# Fitting a nanobody to a bacterial phosphatase domain

This site asks a binder to cover exposed hydrophobic side chains and prolines while accommodating the acidic groups beside them. Burying nonpolar surface releases ordered water, but burying a carboxylate without a partner costs energy. The target is a PPM-type phosphatase domain-containing protein from an Eisenbacteria bacterium.

Target sequence: MQRDLLPVTPRVPGYTIHAFLESCYEVGGDLYDFRVGGDGVVLLMVGDVTGKGMGAALLMSSFLASARVLYESYTDPAEFAARLGAIINRSTDSKRFVTGFVGRLDPTTHALTYVNAGHPPPLLIRDGKLRELQSTGIPFGVLPQFPYEARTVTMEAGEVLALFSDGIPEAQRGEELFGDERVREAMIEAAASSDLPRMREKIVERVRGFEGESPRSDDITLVLVRRD

Starting nanobody: QVQLVESGGGLVQAGGSLRLSCAASERTFSDYLMGWFRQAPGKEREFVAAITGSRGFRDYADSVKGRFTISRDNNKNTISLQMNSLKPEDTAVYYCAALSPEGFGGLRRWFLHWGQGTQVTVSS

Co-folded model of the target and the binder:
């Protein structure tokens, strides 16, 4: 049921996109979404609700519905984030919020303008090196109003943007977590792959290999965007 | 782990003033969003005021704008809530809250930490 809400990856000239979500529960708090406007500009989003269970899933459904309504009027990430955050604040109790990343990609200029609202920093990977898209504001829903700021980077040819949920760095083997360093190493190694499905496979295999027989603790979401 | 300790609550007459304080246990306090929430009997906890460390942004619930002022003292690692022109409707348990990432392996998770609360009672 939750997978039926996720979009098909769009066709974007000059770009290849691969998305993957695997829930550890029947209903999870992770999602991703895409919108391609008439001008070819792409809005992309990843989100994760704090907490688990039906309450988290209902808030995530509200988040997605709200974002899809806002896409119609607000393509500037800072304005979009401010509006979305206010809507989520009205929809939540004091103990829930949504971490998220909202990006606006112009495939003709290769500009990626983004707000990172407390989400694990996405990675830009090229030639064995990476850049992190650090947080630019607080998670959605914490305050009634927050003046989010956007930042802009240019994607280089061959560069891969990796958007992921905290299920990857927080994968567990006993009390040990996979951790940020293993994420960076896995992403750099996997980005040498010939295609994005193979890159995703390698990353997921590293995470599952680390977990071994331990139960998974959270959803795994991975969205890969490469400038061809 | 961040520990938050509230003080300054009490009984006050309508129209009076109180000043709440919240002390945080860690130096990283200045980098985090801090704020006040309150919960009246039989009601949900509601937002009162917030202050950031990095940009000095302050925000208030509409019901308290113009009467309450949030402030921060980085030397004492505290935030305060000056409450003026108090009304019986302001009677509640007031909680200090902080959004502080607690990371391991360099990746941070955002948490909202709560103090134990301090009672404010406004009598007519």
């Amino acid at each position: 049921m939750q997978r039926d809400l996720l979009p098909v990856t769009p066709r974007v000239p000059g770009y290849t996109i691969h998305a993957f979500l695997e829930s550890c529960y029947e209903v999870g708090g992770d999602l991703y979404d895409f919108r391609v406007g008439g001008d070819g500009v792409v809005l992309l989003m990843v989100g994760d609700v704090t907490g688990k269970g039906m309450g988290a899933a209902l808030l995530m459904s509200s988040f997605l519905a709200s974002a899809r309504v806002l896409y119609e009027s607000y393509t500037d990430p800072a304005e979009f984030a401010a509006r979305l955050g206010a809507i989520i604040n009205r929809s939540t109790d004091s103990k829930r919020f949504v971490t998220g990343f909202v990006g606006r990609l112009d495939p003709t200029t290769h500009a990626l303008t983004y707000v990172n609202a407390g989400h694990p920093p996405p990675l830009l990977i090229r030639d064995g090196k990476l850049r992190e898209l650090q947080s630019t504001g607080i998670p959605f829903g914490v305050l009634p109003q927050f003046p989010y700021e956007a930042r802009t980077v240019t994607m280089e040819a061959g560069e891969v943007l990796a958007l992921f949920s905290d299920g990857i760095p927080e994968a567990q083997r006993g009390e040990e977590l996979f951790g940020d360093e293993r994420v960076r190493e896995a992403m750099i190694e996997a980005a040498a792959s010939s295609d994005l499905p193979r890159m995703r496979e390698k990353i997921v295999e590293r995470v599952r290999g680390f977990e071994g027989e331990s139960p998974r603790s959270d959803d795994i979401t991975l969205v890969l965007v490469r400038r061809d | 782990q961040v520990q938050l300790v509230e003080s300054g609550g009490g009984l006050v007459q309508a129209g009076g003033s109180l000043r709440l304080s919240c002390a945080a246990s860690e130096r990283t306090f200045s980098d985090y969003l801090m704020g006040w929430f309150r919960q009246a009997p039989g009601k949900e906890r509601e937002f009162v005021a917030a202050i950031t460390g990095s940009r000095g942004f302050r925000d208030y619930a509409d019901s308290v704008k113009g009467r309450f002022t949030i402030s921060r003292d980085n030397n004492k690692n505290t935030i305060s809530l000056q409450m003026n022109s108090l009304k019986p409707e302001d009677t509640a348990v007031y909680y200090c809250a902080a959004l502080s990432p607690e990371g391991f392996g360099g990746l941070r998770r955002w948490f909202l930490h709560w103090g134990q609360g301090t009672q404010v009672t406004v009598s007519s």

Every structure and binding outcome here comes from computation, and nothing was measured. Numbering runs sequentially along each chain, without an antibody scheme. Each step edits the nanobody that is best so far, called the reference.

## CDR3 and CDR2 on the target's prolines and glutamates

Step 1 makes Leu107Tyr + Trp110Ser in CDR3, and the variant is predicted to associate far less readily than the reference. Originally, Leu107 rests on target Pro169, while Trp110 covers target Phe97, Gly118 and Pro139 and hydrogen-bonds to the Gly118 backbone. The variant has no reliable pose. Serine cannot replace an indole's broad face, a likely cost, though the tyrosine may contribute.

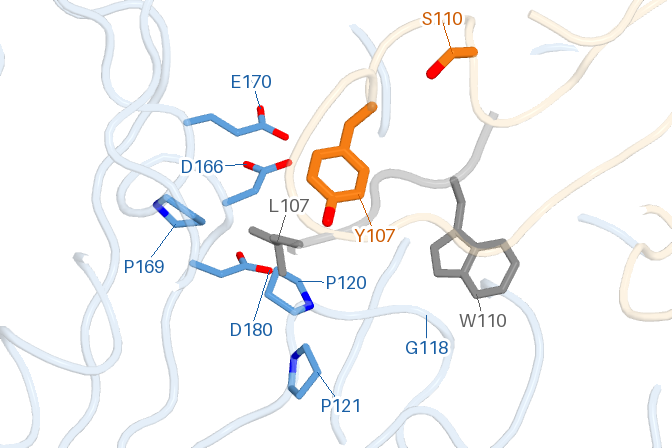
Leu107Tyr + Trp110Ser overlaid on the earlier pose near target Gly118 and Pro169, with old side chains gray, new ones orange and target residues blue. These views use one predicted model apiece and draw its polar contacts as dashes; the discussion ignores those that don't recur across predictions.

With Arg55Tyr + Leu107Gln + Leu112Gln in step 2, predicted binding weakens sharply. The edits remove a CDR2 salt bridge to target Glu149 and make two CDR3 leucines polar, one on target Pro169 and one grazing Ser94. No dependable pose emerges, so the blame cannot be divided.

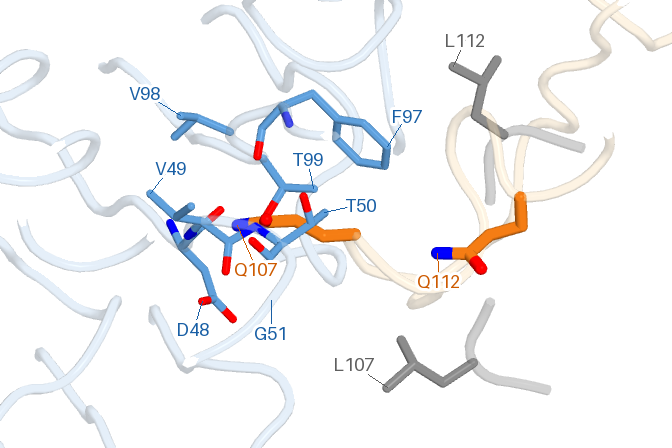
Leu107Gln + Leu112Gln overlaid on the earlier pose, with target Phe97, Val98 and Thr99.

Step 3's Arg58Ile + Leu107Phe + Arg109Lys variant is improved in modelled binding. Where leucine reached only target Pro169, Phe107 also meets Pro121, Phe164, Asp180 and Val183. Lys109 preserves the salt bridge to target Glu170, and CDR2 position 58 makes no lasting contact either way. The ring's fuller coverage of a largely nonpolar patch is the likeliest explanation, although it is not tested alone. This variant becomes the reference.

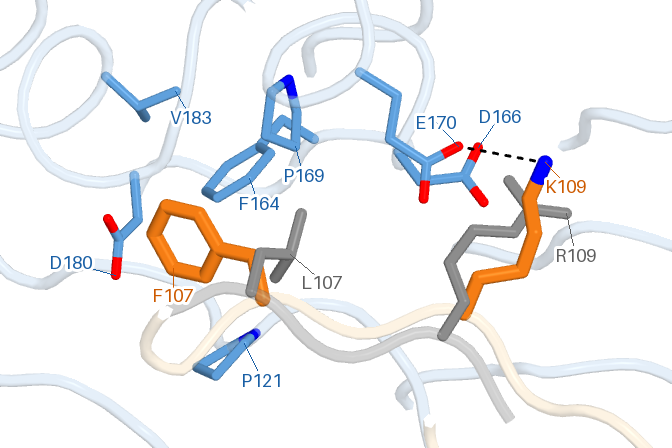
Leu107Phe + Arg109Lys among target Pro121, Phe164, Pro169 and Glu170.

Following Phe57Asp + Phe107Ile + Arg108Tyr in step 4, the complex shows impaired predicted binding. Aspartate gives up Phe57's hold on target Leu143, Phe146 and Pro147, and Ile107 reaches just Pro169 and Leu177. Tyr108, replacing a barely engaged arginine, packs against target prolines and hydrogen-bonds to Asp180. That apparently cannot repay the loss of both phenyl rings, and the reference stands.

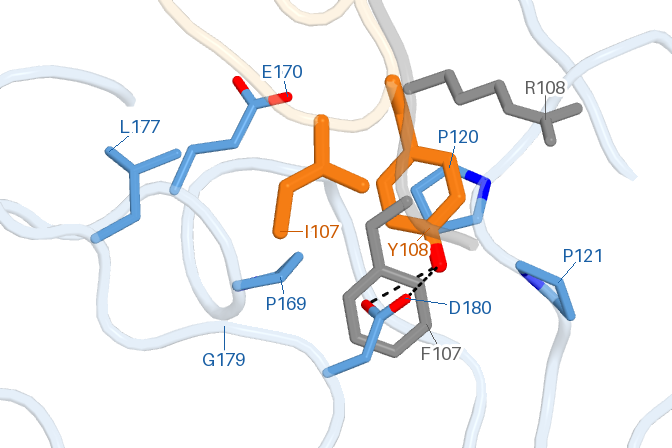
Phe107Ile + Arg108Tyr near target Pro121, Pro169 and Asp180, with the old binder overlaid on the new pose.

## Around target Phe97 and Asp180

Introduced in step 5, Leu99Met + Gly105Lys + Trp110Gln is a large setback for computed binding. Leu99 touches target Phe97, Ile138 and Val142, whereas methionine keeps only Val142. Gln110 loses the tryptophan's packing and hydrogen bond, Lys105 finds no partner where glycine brushed target Asp180, and the pose shifts. As in step 1, suspicion falls on removing the indole.

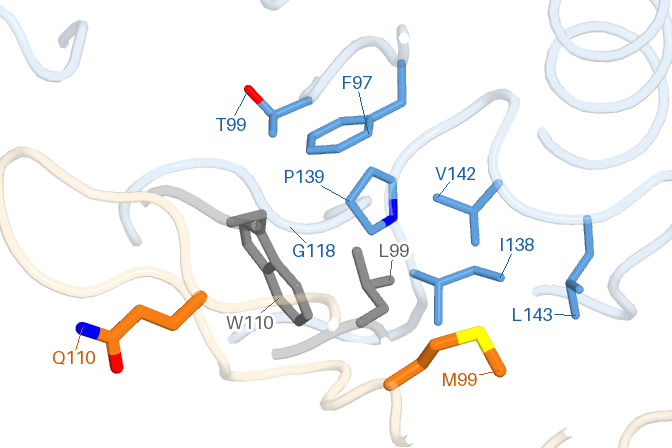
Leu99Met + Trp110Gln beside target Phe97, Gly118 and Val142.

Step 6's Leu99Tyr + Arg108Tyr variant is expected to associate less readily than the reference. Tyr99 hydrogen-bonds to the backbone of target Ser94 and retains Phe97 and Val142, but loses Ile138. Tyr108 makes no stable contact this time. Compact, branched leucine may simply fit this hydrophobic spot better.

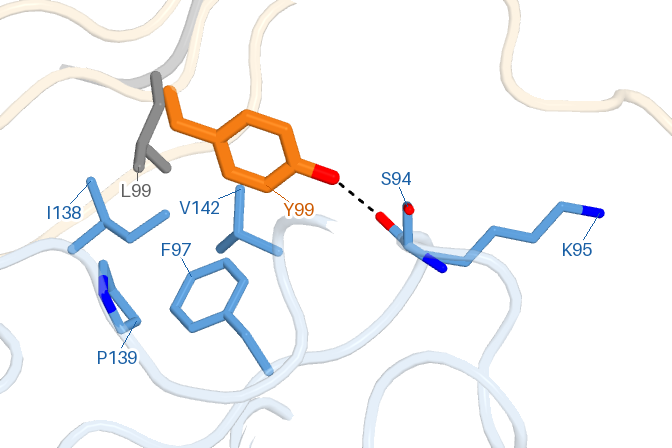
Leu99Tyr with target Ser94, Phe97, Ile138 and Val142.

With Arg55Asn + Gly105Tyr + Leu112Asp in step 7, modelled binding weakens greatly, and no pose is trustworthy. Asparagine cannot reproduce Arg55's salt bridge to target Glu149. Tyrosine adds bulk near target Asp180, and aspartate brings charge where leucine skimmed Ser94 and Phe97. Any of these could matter.

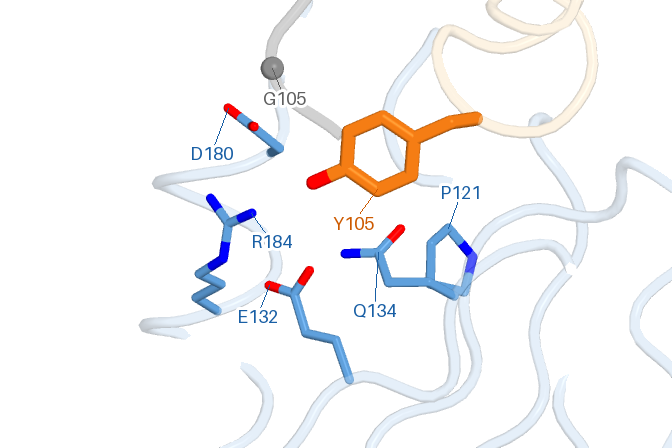
Gly105Tyr overlaid on the earlier pose near target Asp180 and Arg184.

In step 8, the Asp59Tyr + Gly106Tyr + Phe107Trp variant is predicted to be impaired. Tyr59 trades a hydrogen bond to target Gln145 for packing along Leu143, Gln145, Phe146 and Pro147. Tyr106 reaches target Glu132, Asp180 and Arg184, where glycine only grazed Asp180. However, Trp107 loses target Phe164 and Val183, and binder Phe57 and Phe104 let go of Phe146 and Leu177, respectively. The added bulk seems to displace useful packing.

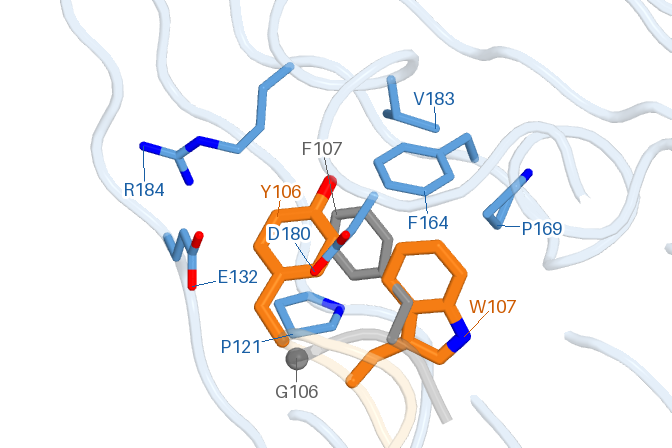
Gly106Tyr + Phe107Trp among target Glu132, Pro169, Asp180 and Arg184.

## The CDR3 stretch beside target Leu177

Following Phe29Asp + Met34Arg + Phe104Arg in step 9, the complex shows improved computed binding. Neither CDR1 position holds the target before or after. Arg104 packs on target Leu177 as phenylalanine did, and its charge plausibly suits the acidic surroundings. Binder Gly106 gains a backbone hydrogen bond with target Asp180, while Phe107 exchanges Pro121, Phe164 and Val183 for Asp166 and Glu170. No single edit can take the credit, and all three carry forward.

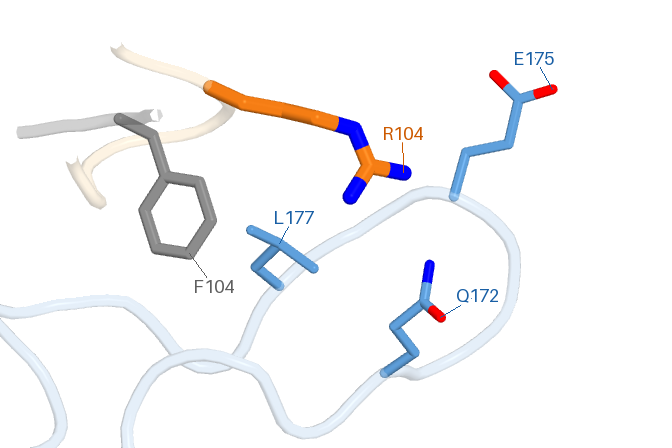
Phe104Arg near target Gln172, Glu175 and Leu177, with the old binder overlaid on the new pose.

Step 10's Glu102Arg + Gly103Leu is a predicted improvement for binding, although neither position, old or new, steadily touches the target. Nearby, Arg104 gains a salt bridge to target Glu170, and the backbone bond with Asp180 passes from binder Gly106 to Gly105. The Arg55 salt bridge is lost. The benefit may be indirect, through loop shape or a more positive charge near an acidic surface. This is the new reference.

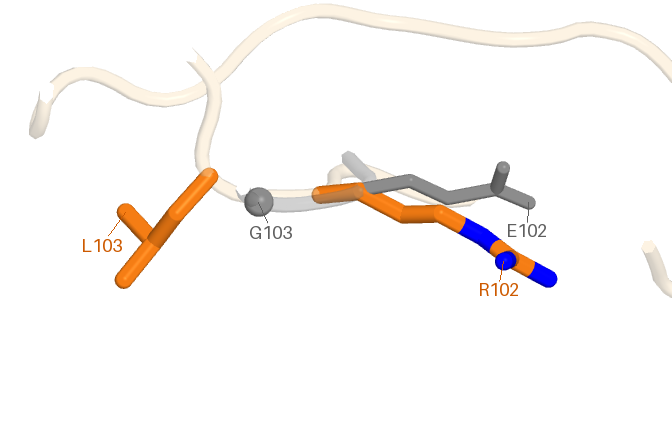
Glu102Arg + Gly103Leu, with no target residue close enough to be drawn.

The Gly105Ser + Leu112Ser variant of step 11 is modelled to associate less readily than the reference. Ser105 keeps the backbone bond to target Asp180 and adds packing on Pro169 and Leu177. Ser112, however, abandons leucine's contact with target Phe97. Binder Trp110 and Asp59 lose their hydrogen bonds, and framework Arg45 approaches the like-charged target Lys95. These wider changes may outweigh the local gain.

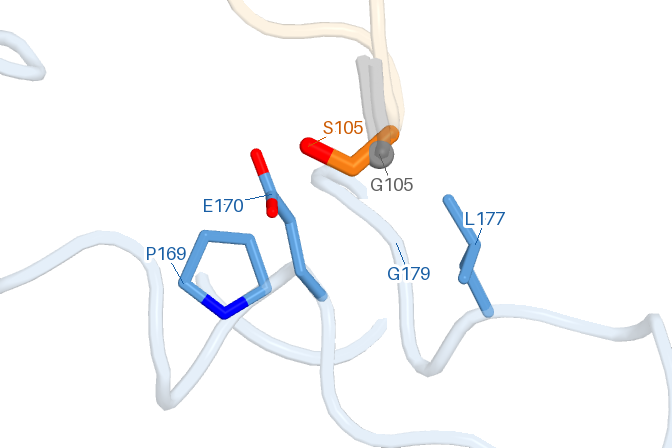
Gly105Ser beside target Pro169, Glu170 and Leu177.

With Asp31Ile + Tyr32Val + Gly105Lys in step 12, predicted binding holds steady. In CDR1, position 31 stays out of contact, and Val32 barely reaches target Ile138, on which tyrosine packed. Lys105 lies on target Leu177 and hydrogen-bonds to the Glu175 backbone, while Gly106 takes over the Asp180 bond and Arg104 loses packing. The exchanges appear to cancel, showing that position 105 can accept lysine here. The reference stays.

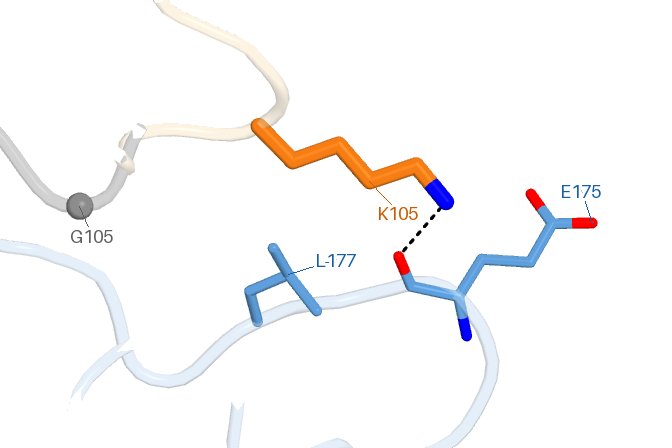
Gly105Lys near target Glu175 and Leu177, with the old binder overlaid on the new pose.

Step 13's Tyr32Lys + Arg104Trp + Leu112Glu variant is severely impaired in computed binding and has no credible pose. Charges replace side chains that rested on target Ile138 and Phe97, and tryptophan cannot form Arg104's salt bridge to Glu170. Each is a plausible chemical mismatch.

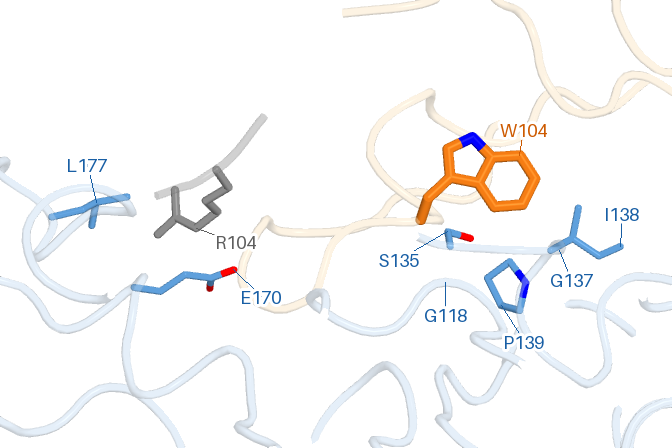
Arg104Trp overlaid on the earlier pose near target Glu170 and Leu177.

## The rim near target Ile138 and Phe97

Following Tyr32Val + Thr52Ser + Gly56Ser in step 14, the complex shows essentially unchanged predicted binding. The two CDR2 positions make no persistent contact before or after, and Val32 loses target Ile138. Together with step 12, this suggests the tyrosine's packing is dispensable. The reference is retained.

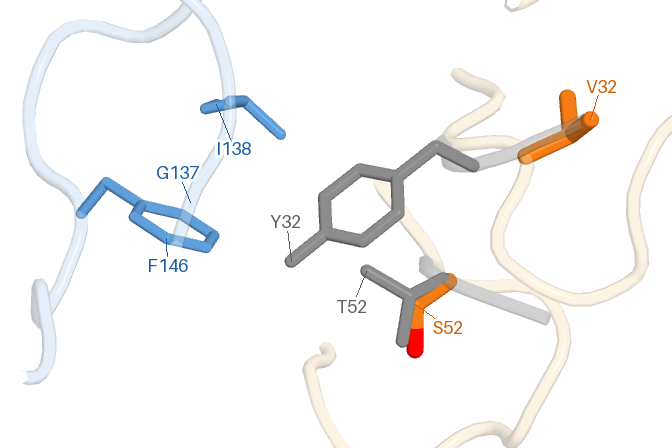
Tyr32Val + Thr52Ser near target Gly137, Ile138 and Phe146.

In step 15, Asp31Ile + Phe111Ser is a roughly neutral change for modelled binding. Position 31 remains unengaged, and CDR3 position 111 only brushes target Phe97 with either side chain, so little seems to be at stake. Binder Leu112 also slips off Phe97 without evident net cost. These edits are not kept.

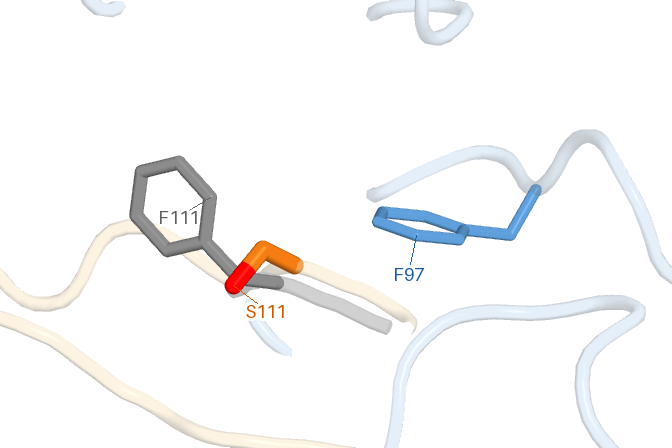
Phe111Ser beside target Phe97.

## The assembled interface

The best design is the step 10 reference, carrying Phe29Asp + Met34Arg + Arg58Ile + Glu102Arg + Gly103Leu + Phe104Arg + Leu107Phe + Arg109Lys. It is predicted to bind far better than the start, with a confidently modelled interface.

Final nanobody: QVQLVESGGGLVQAGGSLRLSCAASERTDSDYLRGWFRQAPGKEREFVAAITGSRGFIDYADSVKGRFTISRDNNKNTISLQMNSLKPEDTAVYYCAALSPRLRGGFRKWFLHWGQGTQVTVSS

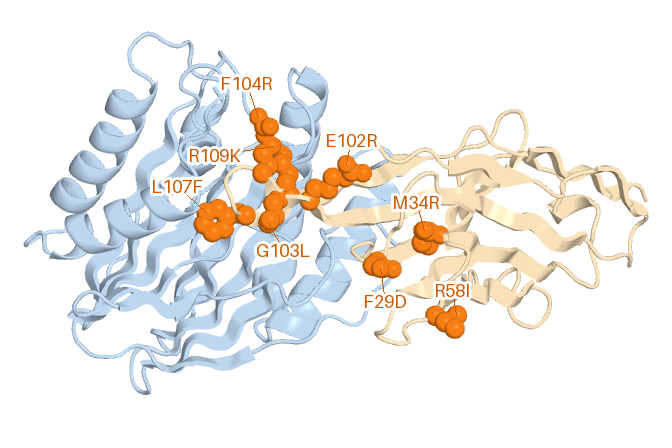
The whole final complex, with the target pale blue, the binder pale orange and side chains that differ from the start as orange spheres.

The predictions favor well-fitted nonpolar side chains on this target's hydrophobic patches. Binder Trp110 covers target Phe97 and Pro139 while hydrogen-bonding to Gly118, and Leu99 sits on Ile138 and Val142. Phe107 spans target Pro121, Phe164, Pro169 and Val183 in the final model. Binder Leu33, Phe47, Ala50 and Phe57 gather around target Leu143.

For the acidic patch, the predictions favor long, positive side chains: binder Arg104 pairs with target Glu170, and Lys109 with Asp166 and Glu170. The backbone at binder position 105 or 106 supplies a hydrogen bond to target Asp180. Positions 31, 52, 56 and 111 look tolerant, and 32 accepts valine.

The models disfavor variants that replace Trp110 or Leu99, exchange Phe107 for isoleucine or tryptophan, put aspartate at 57, or make Leu112 polar. Because those edits always came with others, the warnings are inferences. Above all, avoid trading established hydrophobic packing for extra contacts elsewhere.